Q: The target is an ABM domain-containing protein from a Chloroflexota bacterium: MTGRVTVFFEANPERRARLLELLRADAEGSPAEPGNVCFRVSQDIVDSDRFVICEDWESREALHEHFEQDYAKAVKAAFTDPQLITGFDTWFAGEGA

The starting nanobody, numbered sequentially along its chain, is: QVQLQESGGGLVQAGSSLRLACAATGSIYRINFMGWYRQAPGKQRGMVAIIFAFGFTDYADSVKGRFTISRDNAKNTVYLQMNSLKPEDTATYYCHALATPGPGNPGDSAYYWGQGTQVTVSS

The predicted pose of the binder on its target:
């Protein structure tokens, strides 16, 4: 089990609207998935280009099934696309906390 | 800054194996992902395999079951084990990474590319 994952990331301001579309689909679909404990996407109230995803899954298998969903694949692809996400940092439960 | 150095490319026969390595050096607090992209002549650069900091991996469909990405966190190095190589795998292979120089600030992270290593698979 991977436990809790928190991802801090920054959008390309020129493509933020597209990134929001992808994030909204992920946030709407993920809570209904078997094994999802929590999935929240939040936008920073001071800097609208900054976001955090907080997620918790019951098992590594549940997380793997999540990444088979089209909306999850799209967001995962965005995390390797500097045209959408200009940077990110991932925080795991127990890592430096 | 961060430098990515690839090694392990070469000329091999179809069906052979190769192991690529990419070492990251420089001012690194966290590597959020590392991986391999490839570009064949006349094609766009495409993802081959990546590994995220939390250990999740992703592979292009064309290499699943043949290629395995792994990492050595102590050395900030990723490896690509390429088995059952086909002529279609011929390409320049580029190491790619997103690295953060300090905790808690995604705006300080940056994307990096290596200079590439050639893999040529003869029939």
């Amino acid at each position: 089990m991977t436990g809790r994952v928190t991802v801090f990331f920054e959008a390309n301001p020129e493509r933020r609207a597209r990134l929001l579309e992808l994030l909204r689909a992920d946030a709407e679909g993920s809570p209904a998935e078997p094994g999802n404990v929590c999935f929240r996407v939040s936008q920073d109230i001071v800097d609208s280009d900054r976001f955090v995803i907080c997620e918790d899954w019951e098992s590594r298998e549940a997380l793997h099934e999540h990444f088979e969903q089209d909306y999850a694949k799209a967001v995962k692809a965005a995390f390797t696309d500097p045209q959408l996400i200009t940077g990110f940092d991932t925080w795991f439960a127990g890592e430096g906390a | 800054q961060v430098q990515l150095q690839e090694s392990g490319g070469g000329l091999v026969q179809a069906g052979s194996s190769l192991r690529l390595a990419c070492a990251a050096t420089g001012s690194i607090y966290r590597i959020n992902f590392m991986g391999w992209y490839r570009q064949a002549p006349g094609k766009q650069r495409g993802m081959v395999a990546i590994i995220f900091a939390f250990g999740f991996t992703d592979y292009a469909d064309s290499v699943k079951g043949r290629f395995t990405i792994s990492r050595d966190n102590a050395k900030n190095t990723v490896y690509l084990q390429m088995n059952s190589l086909k002529p279609e795998d011929t390409a320049t292979y580029y190491c790619h990474a997103l690295a953060t120089p300090g905790p808690g600030n995604p705006g300080d992270s940056a994307y990096y590319w290596g200079q590439g290593t050639q893999v040529t698979v003869s029939s």

A: All structures and outcomes here are computed predictions, and real binding may differ.

Q: In the first round, what do the binder substitutions glycine 55 to valine and proline 106 to aspartate do to binding?

A: Predicted binding weakens, so the starting design remains the parent. In CDR2, Gly55 only grazes target Arg60, while in CDR3, Pro106 rests against target Phe8, Phe9 and Phe88. The variant has no reliable pose. A charge may suit that aromatic patch poorly, though valine could also be responsible.

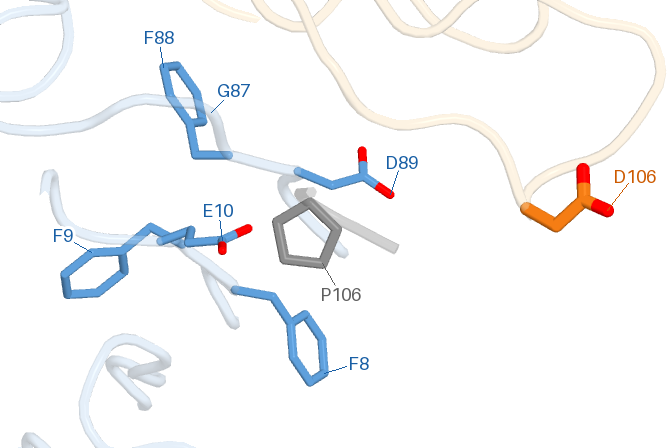
Proline 106 to aspartate, overlaid on the parent's pose near target Phe8, Phe9 and Phe88, with the old side chain gray, the new orange and target residues blue. Dashes in these pictures mark polar contacts in a single prediction; the text counts only contacts that most of the models share.

Q: How does glycine 107 to arginine alter recognition of the target?

A: Predicted recognition improves, and this becomes the parent. The CDR3 glycine hardly reaches target Glu10, whereas arginine forms salt bridges with Glu10 and Asp47. These apparently outweigh repulsion from the target's nearby Arg50.

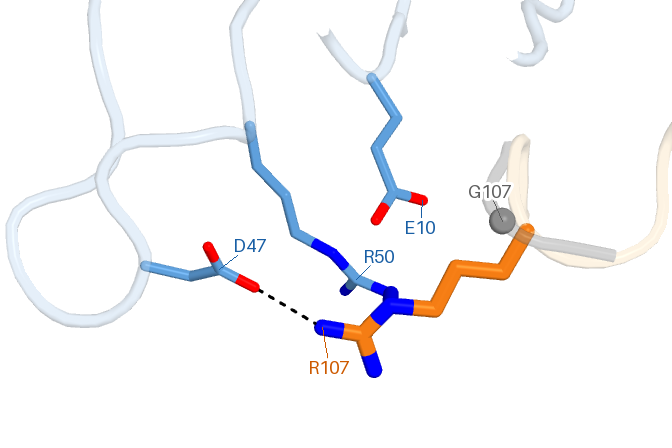
Glycine 107 to arginine, with target Glu10, Asp47 and Arg50.

Q: Is the variant with asparagine 32 to tryptophan and phenylalanine 33 to tyrosine predicted to bind better?

A: No, much worse, and it is dropped. In the parent's CDR1, Asn32 hydrogen-bonds to target Asp89 and the backbone of Phe88 and Thr90, while Phe33 lies against Thr80 and Phe88. No dependable pose emerges. Bulky tryptophan probably cannot reproduce those bonds, but tyrosine's share is unknown.

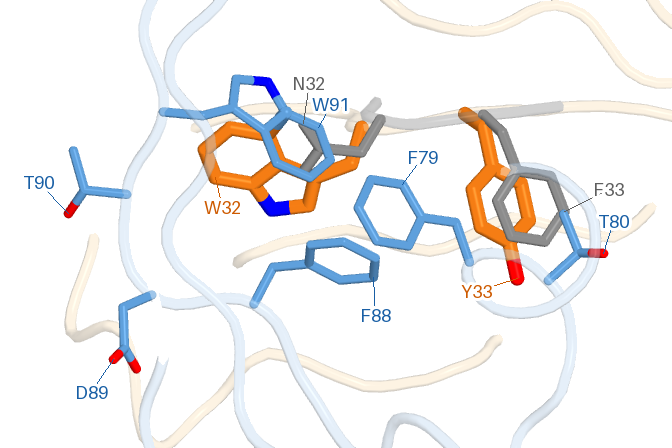
Asparagine 32 to tryptophan and phenylalanine 33 to tyrosine, with target Thr80, Phe88, Asp89 and Thr90.

Q: If built, would a variant with glycine 102 to tyrosine and arginine 107 to asparagine beat the parent?

A: Probably not; it is predicted to fall far short. Its placement is uncertain. Neutral asparagine cannot keep the salt bridges to target Glu10 and Asp47. Gly102 has no stable target contact, but tyrosine there might disturb CDR3.

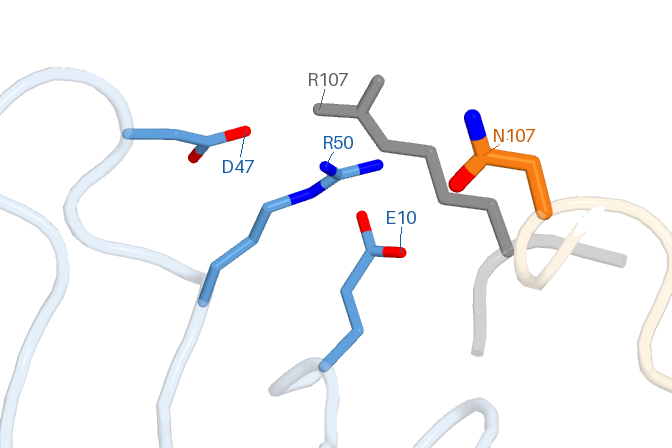
Arginine 107 to asparagine, overlaid on the parent's pose near target Glu10, Asp47 and Arg50.

Q: Are alanine 53 to leucine and phenylalanine 56 to tyrosine beneficial, detrimental or neutral?

A: Strongly beneficial in the prediction, and both carry forward. Both sit in CDR2. Leucine packs against target Phe92, which alanine only brushes. The ring at 56 keeps target Phe67 and trades Leu63 and His64 for Lys73 and Lys76. Binder Phe52 also gains target Phe79. Fuller packing may explain the gain, which belongs to the pair.

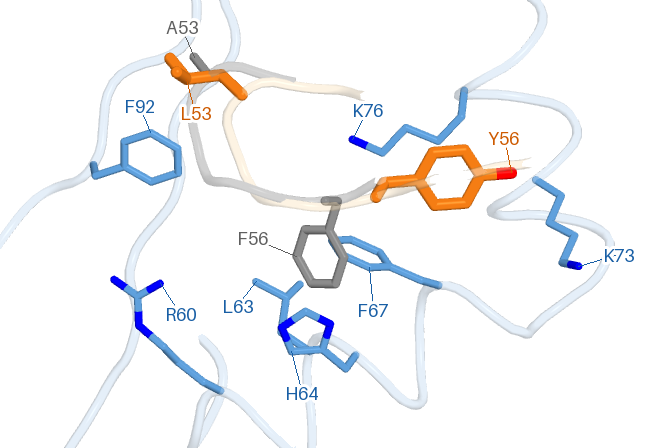
Alanine 53 to leucine and phenylalanine 56 to tyrosine, with target Phe67, Lys73, Lys76 and Phe92.

Q: Does phenylalanine 52 to tryptophan impair binding?

A: No, it improves predicted binding and joins the parent. The larger ring keeps target Lys76, Phe79 and Thr80 but loses Phe88. The benefit may come through its neighbours: Leu53 now meets target Thr90, and Tyr56 exchanges target Lys73 for His64 and a hydrogen bond to Glu68.

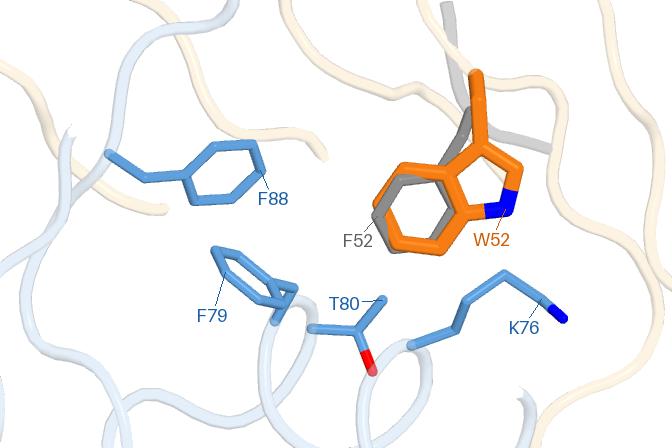
Phenylalanine 52 to tryptophan, with target Lys76, Phe79, Thr80 and Phe88.

Q: What consequence does tyrosine 56 to lysine have?

A: Binding is predicted to become much weaker, so tyrosine stays. Its ring lies against target His64, Phe67 and Lys76, besides bonding to Glu68. The lysine variant cannot be placed reliably, plausibly because it removes aromatic packing and brings positive charge near Lys76.

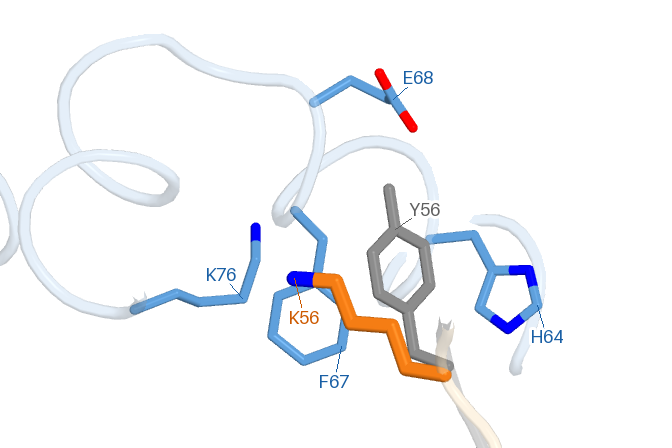
Tyrosine 56 to lysine, overlaid on the parent's pose near target His64, Phe67, Glu68 and Lys76.

Q: How do phenylalanine 54 to valine and histidine 96 to arginine affect recognition?

A: It improves in the model, and both are kept. Valine retains target Phe67 and Phe92, adds Val5, and hydrogen-bonds through its backbone to Arg60. In CDR3, arginine preserves histidine's bond to the target's Thr80 backbone. The compact valine may fit better, but neither substitution is tested alone.

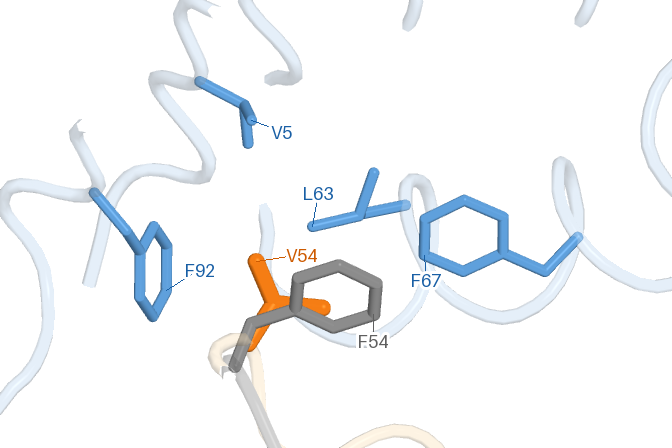
Phenylalanine 54 to valine, with target Val5, Phe67 and Phe92.

Q: Do glycine 55 to proline and proline 106 to alanine make a better binder?

A: No, the prediction is comparable, and the parent stands. Where glycine skims target His64, Pro55 makes a backbone hydrogen bond to it and touches Arg60 and Phe92. Ala106 loses target Glu10 but keeps Phe8, Phe9 and Phe88, suggesting that a small nonpolar residue suffices there.

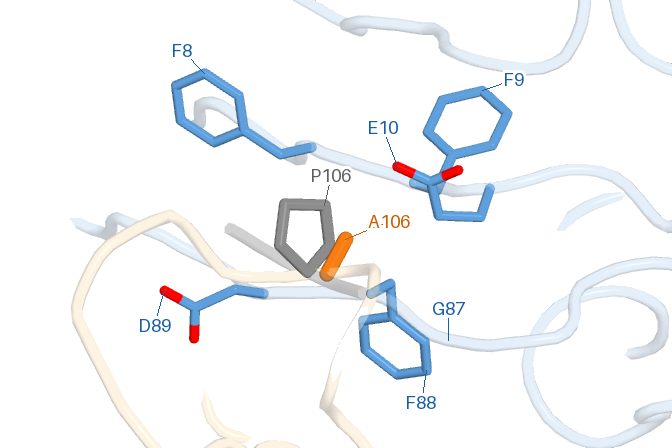
Proline 106 to alanine, with target Phe8, Phe9, Glu10 and Phe88.

Q: Would serine 109 to aspartate with tyrosine 111 to serine outperform the parent?

A: Probably not; it is expected to trail badly. In CDR3, Ser109 hydrogen-bonds to the target's Phe88 backbone. Tyr111 bonds to the backbone of target Phe79 and Ile85 and packs against Phe79, Thr80, Pro82 and Thr86. The variant lacks a trustworthy pose. Serine is probably too short to replace the ring, and aspartate lacks Ser109's hydroxyl donor.

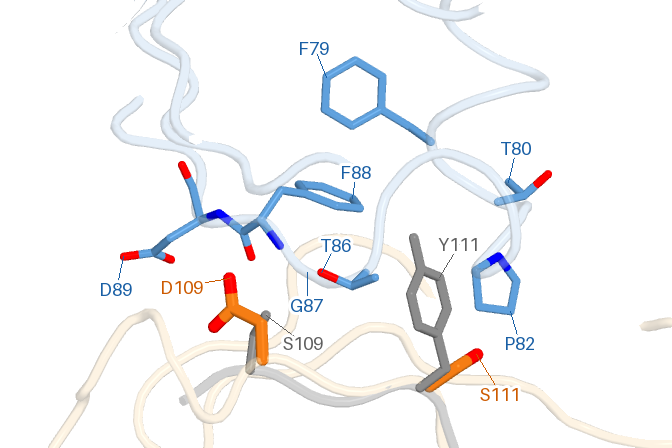
Serine 109 to aspartate and tyrosine 111 to serine, overlaid on the parent's pose near target Phe79, Pro82, Thr86 and Phe88.

Q: Which label fits asparagine 32 to threonine with leucine 53 to glutamate: beneficial, detrimental or neutral?

A: Severely detrimental, by prediction, so neither is kept. No convincing pose is found. Threonine may miss asparagine's bonds to target Phe88 and Thr90, while glutamate puts a charge where leucine packs against Thr90. Either could be the cause.

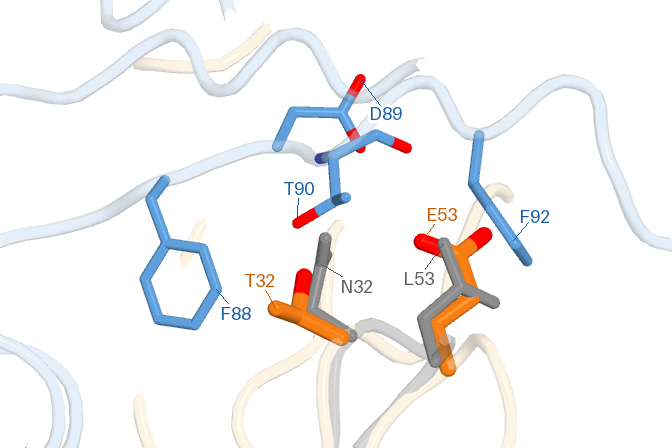
Asparagine 32 to threonine and leucine 53 to glutamate, overlaid on the parent's pose near target Phe88, Thr90 and Phe92.

Q: Do arginine 30 to lysine and arginine 96 to glutamate impair binding?

A: Yes, predicted binding suffers, and both arginines stay. In CDR1, lysine keeps the salt bridge to target Asp89 and the bond to Thr90's backbone, but packs less against Asp89. Glu96 loses the bond to the target's Thr80 backbone, perhaps because it cannot donate a hydrogen bond as histidine and arginine can.

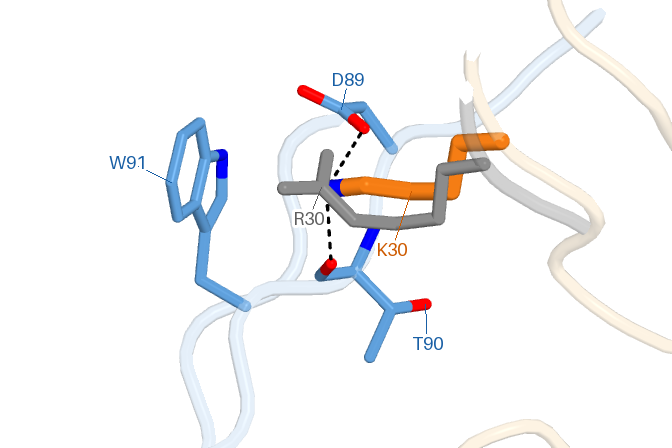
Arginine 30 to lysine, with target Asp89, Thr90 and Trp91.

Q: What follows from phenylalanine 33 to tryptophan and aspartate 58 to tyrosine?

A: Weaker predicted binding, leaving the parent unchanged. Trp33 keeps target Phe88 and bonds to its backbone but leaves Thr80. In CDR2, Tyr58 touches target Lys76 and Thr80 but lacks aspartate's salt bridge to Lys76. That loss may matter, although the binder also docks differently, obscuring the cause.

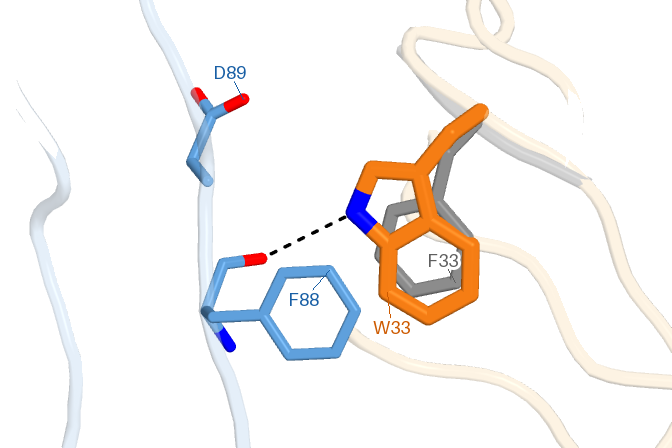
Phenylalanine 33 to tryptophan, with the parent overlaid on the new pose near target Phe88 and Asp89.

Q: How does leucine 53 to phenylalanine change recognition?

A: It is essentially unchanged in the model, so leucine stays. The ring keeps target Thr90 and adds Phe92 and Glu95, yet these extra contacts bring no clear advantage.

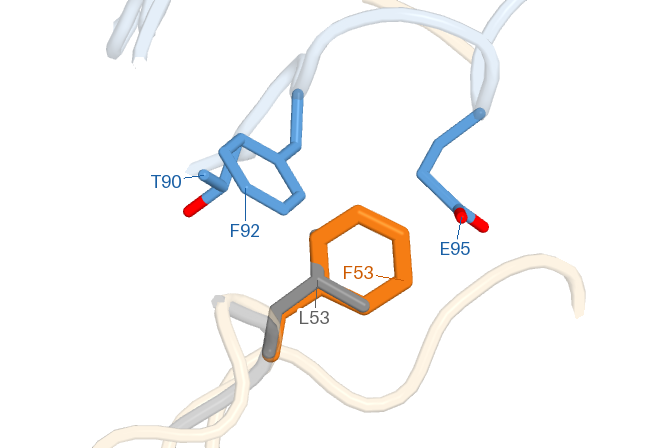
Leucine 53 to phenylalanine, with target Thr90, Phe92 and Glu95.

Q: Is the valine 54 to glycine variant predicted to be the better binder?

A: No, far worse, and valine remains. The backbone bond to target Arg60 survives, but packing against Val5, Phe67 and Phe92 disappears. Filling this hydrophobic pocket appears important, and glycine may also loosen the loop.

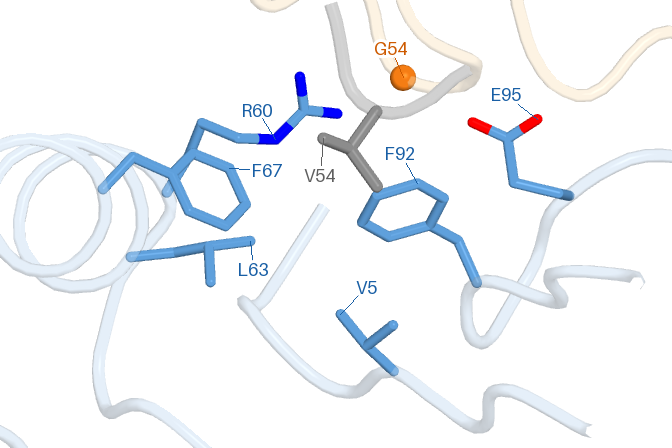
Valine 54 to glycine, with target Val5, Arg60, Phe67 and Phe92.

Q: If built, would leucine 53 to alanine beat the parent?

A: Probably not; it is predicted to fall well behind and is discarded. Alanine loses target Thr90 and scarcely reaches Phe92. Since leucine and phenylalanine perform alike, this position seems to need nonpolar bulk.

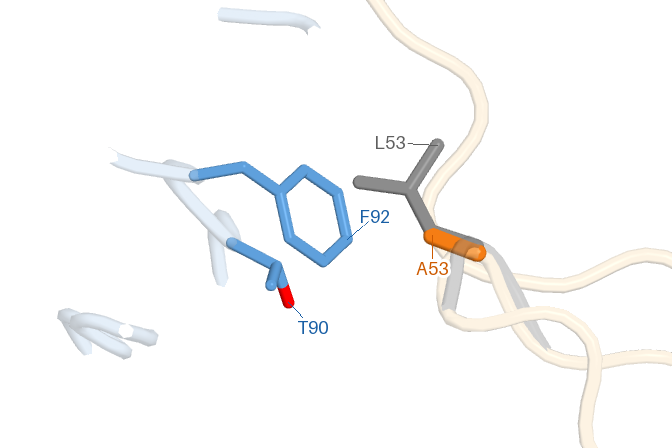
Leucine 53 to alanine, with target Thr90 and Phe92.

Q: Which design is best overall?

A: The parent carrying Trp52, Leu53, Val54, Tyr56, Arg96 and Arg107, which has a confidently modelled interface and is predicted to bind far better than the start: QVQLQESGGGLVQAGSSLRLACAATGSIYRINFMGWYRQAPGKQRGMVAIIWLVGYTDYADSVKGRFTISRDNAKNTVYLQMNSLKPEDTATYYCRALATPGPGNPRDSAYYWGQGTQVTVSS

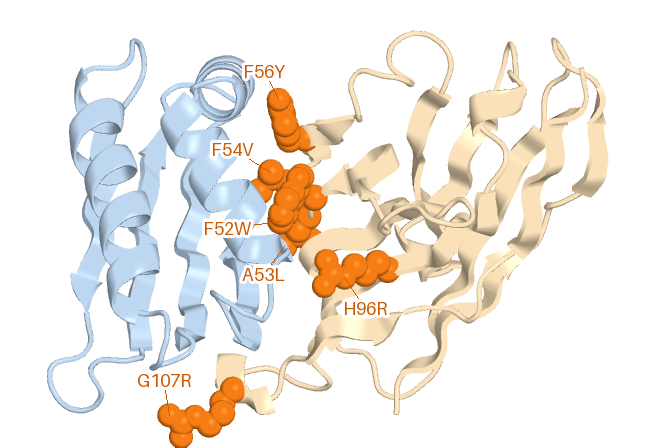
The final complex, with the target pale blue, the binder pale orange and side chains differing from the start as orange spheres.

Q: What does this target want from a binder?

A: The predictions favor nonpolar packing from CDR2: tryptophan at 52 against the target's Lys76–Thr80 stretch, leucine or phenylalanine at 53 against Thr90, valine at 54 among Val5, Phe67 and Phe92, and tyrosine at 56 beside Phe67 and Glu68. They also favor Arg107 facing target Glu10 and Asp47.

With less certainty, since these positions change only in pairs, they favor hydrogen bonds to the target backbone from Arg30, Asn32, Arg96, Ser109 and Tyr111, along with Phe33 against target Phe88, Asp58 paired with target Lys76, and a small nonpolar residue at 106.

They disfavor shrinking 53 to alanine or 54 to glycine, lysine at 56, and probably acidic residues at 53, 96, 106 or 109.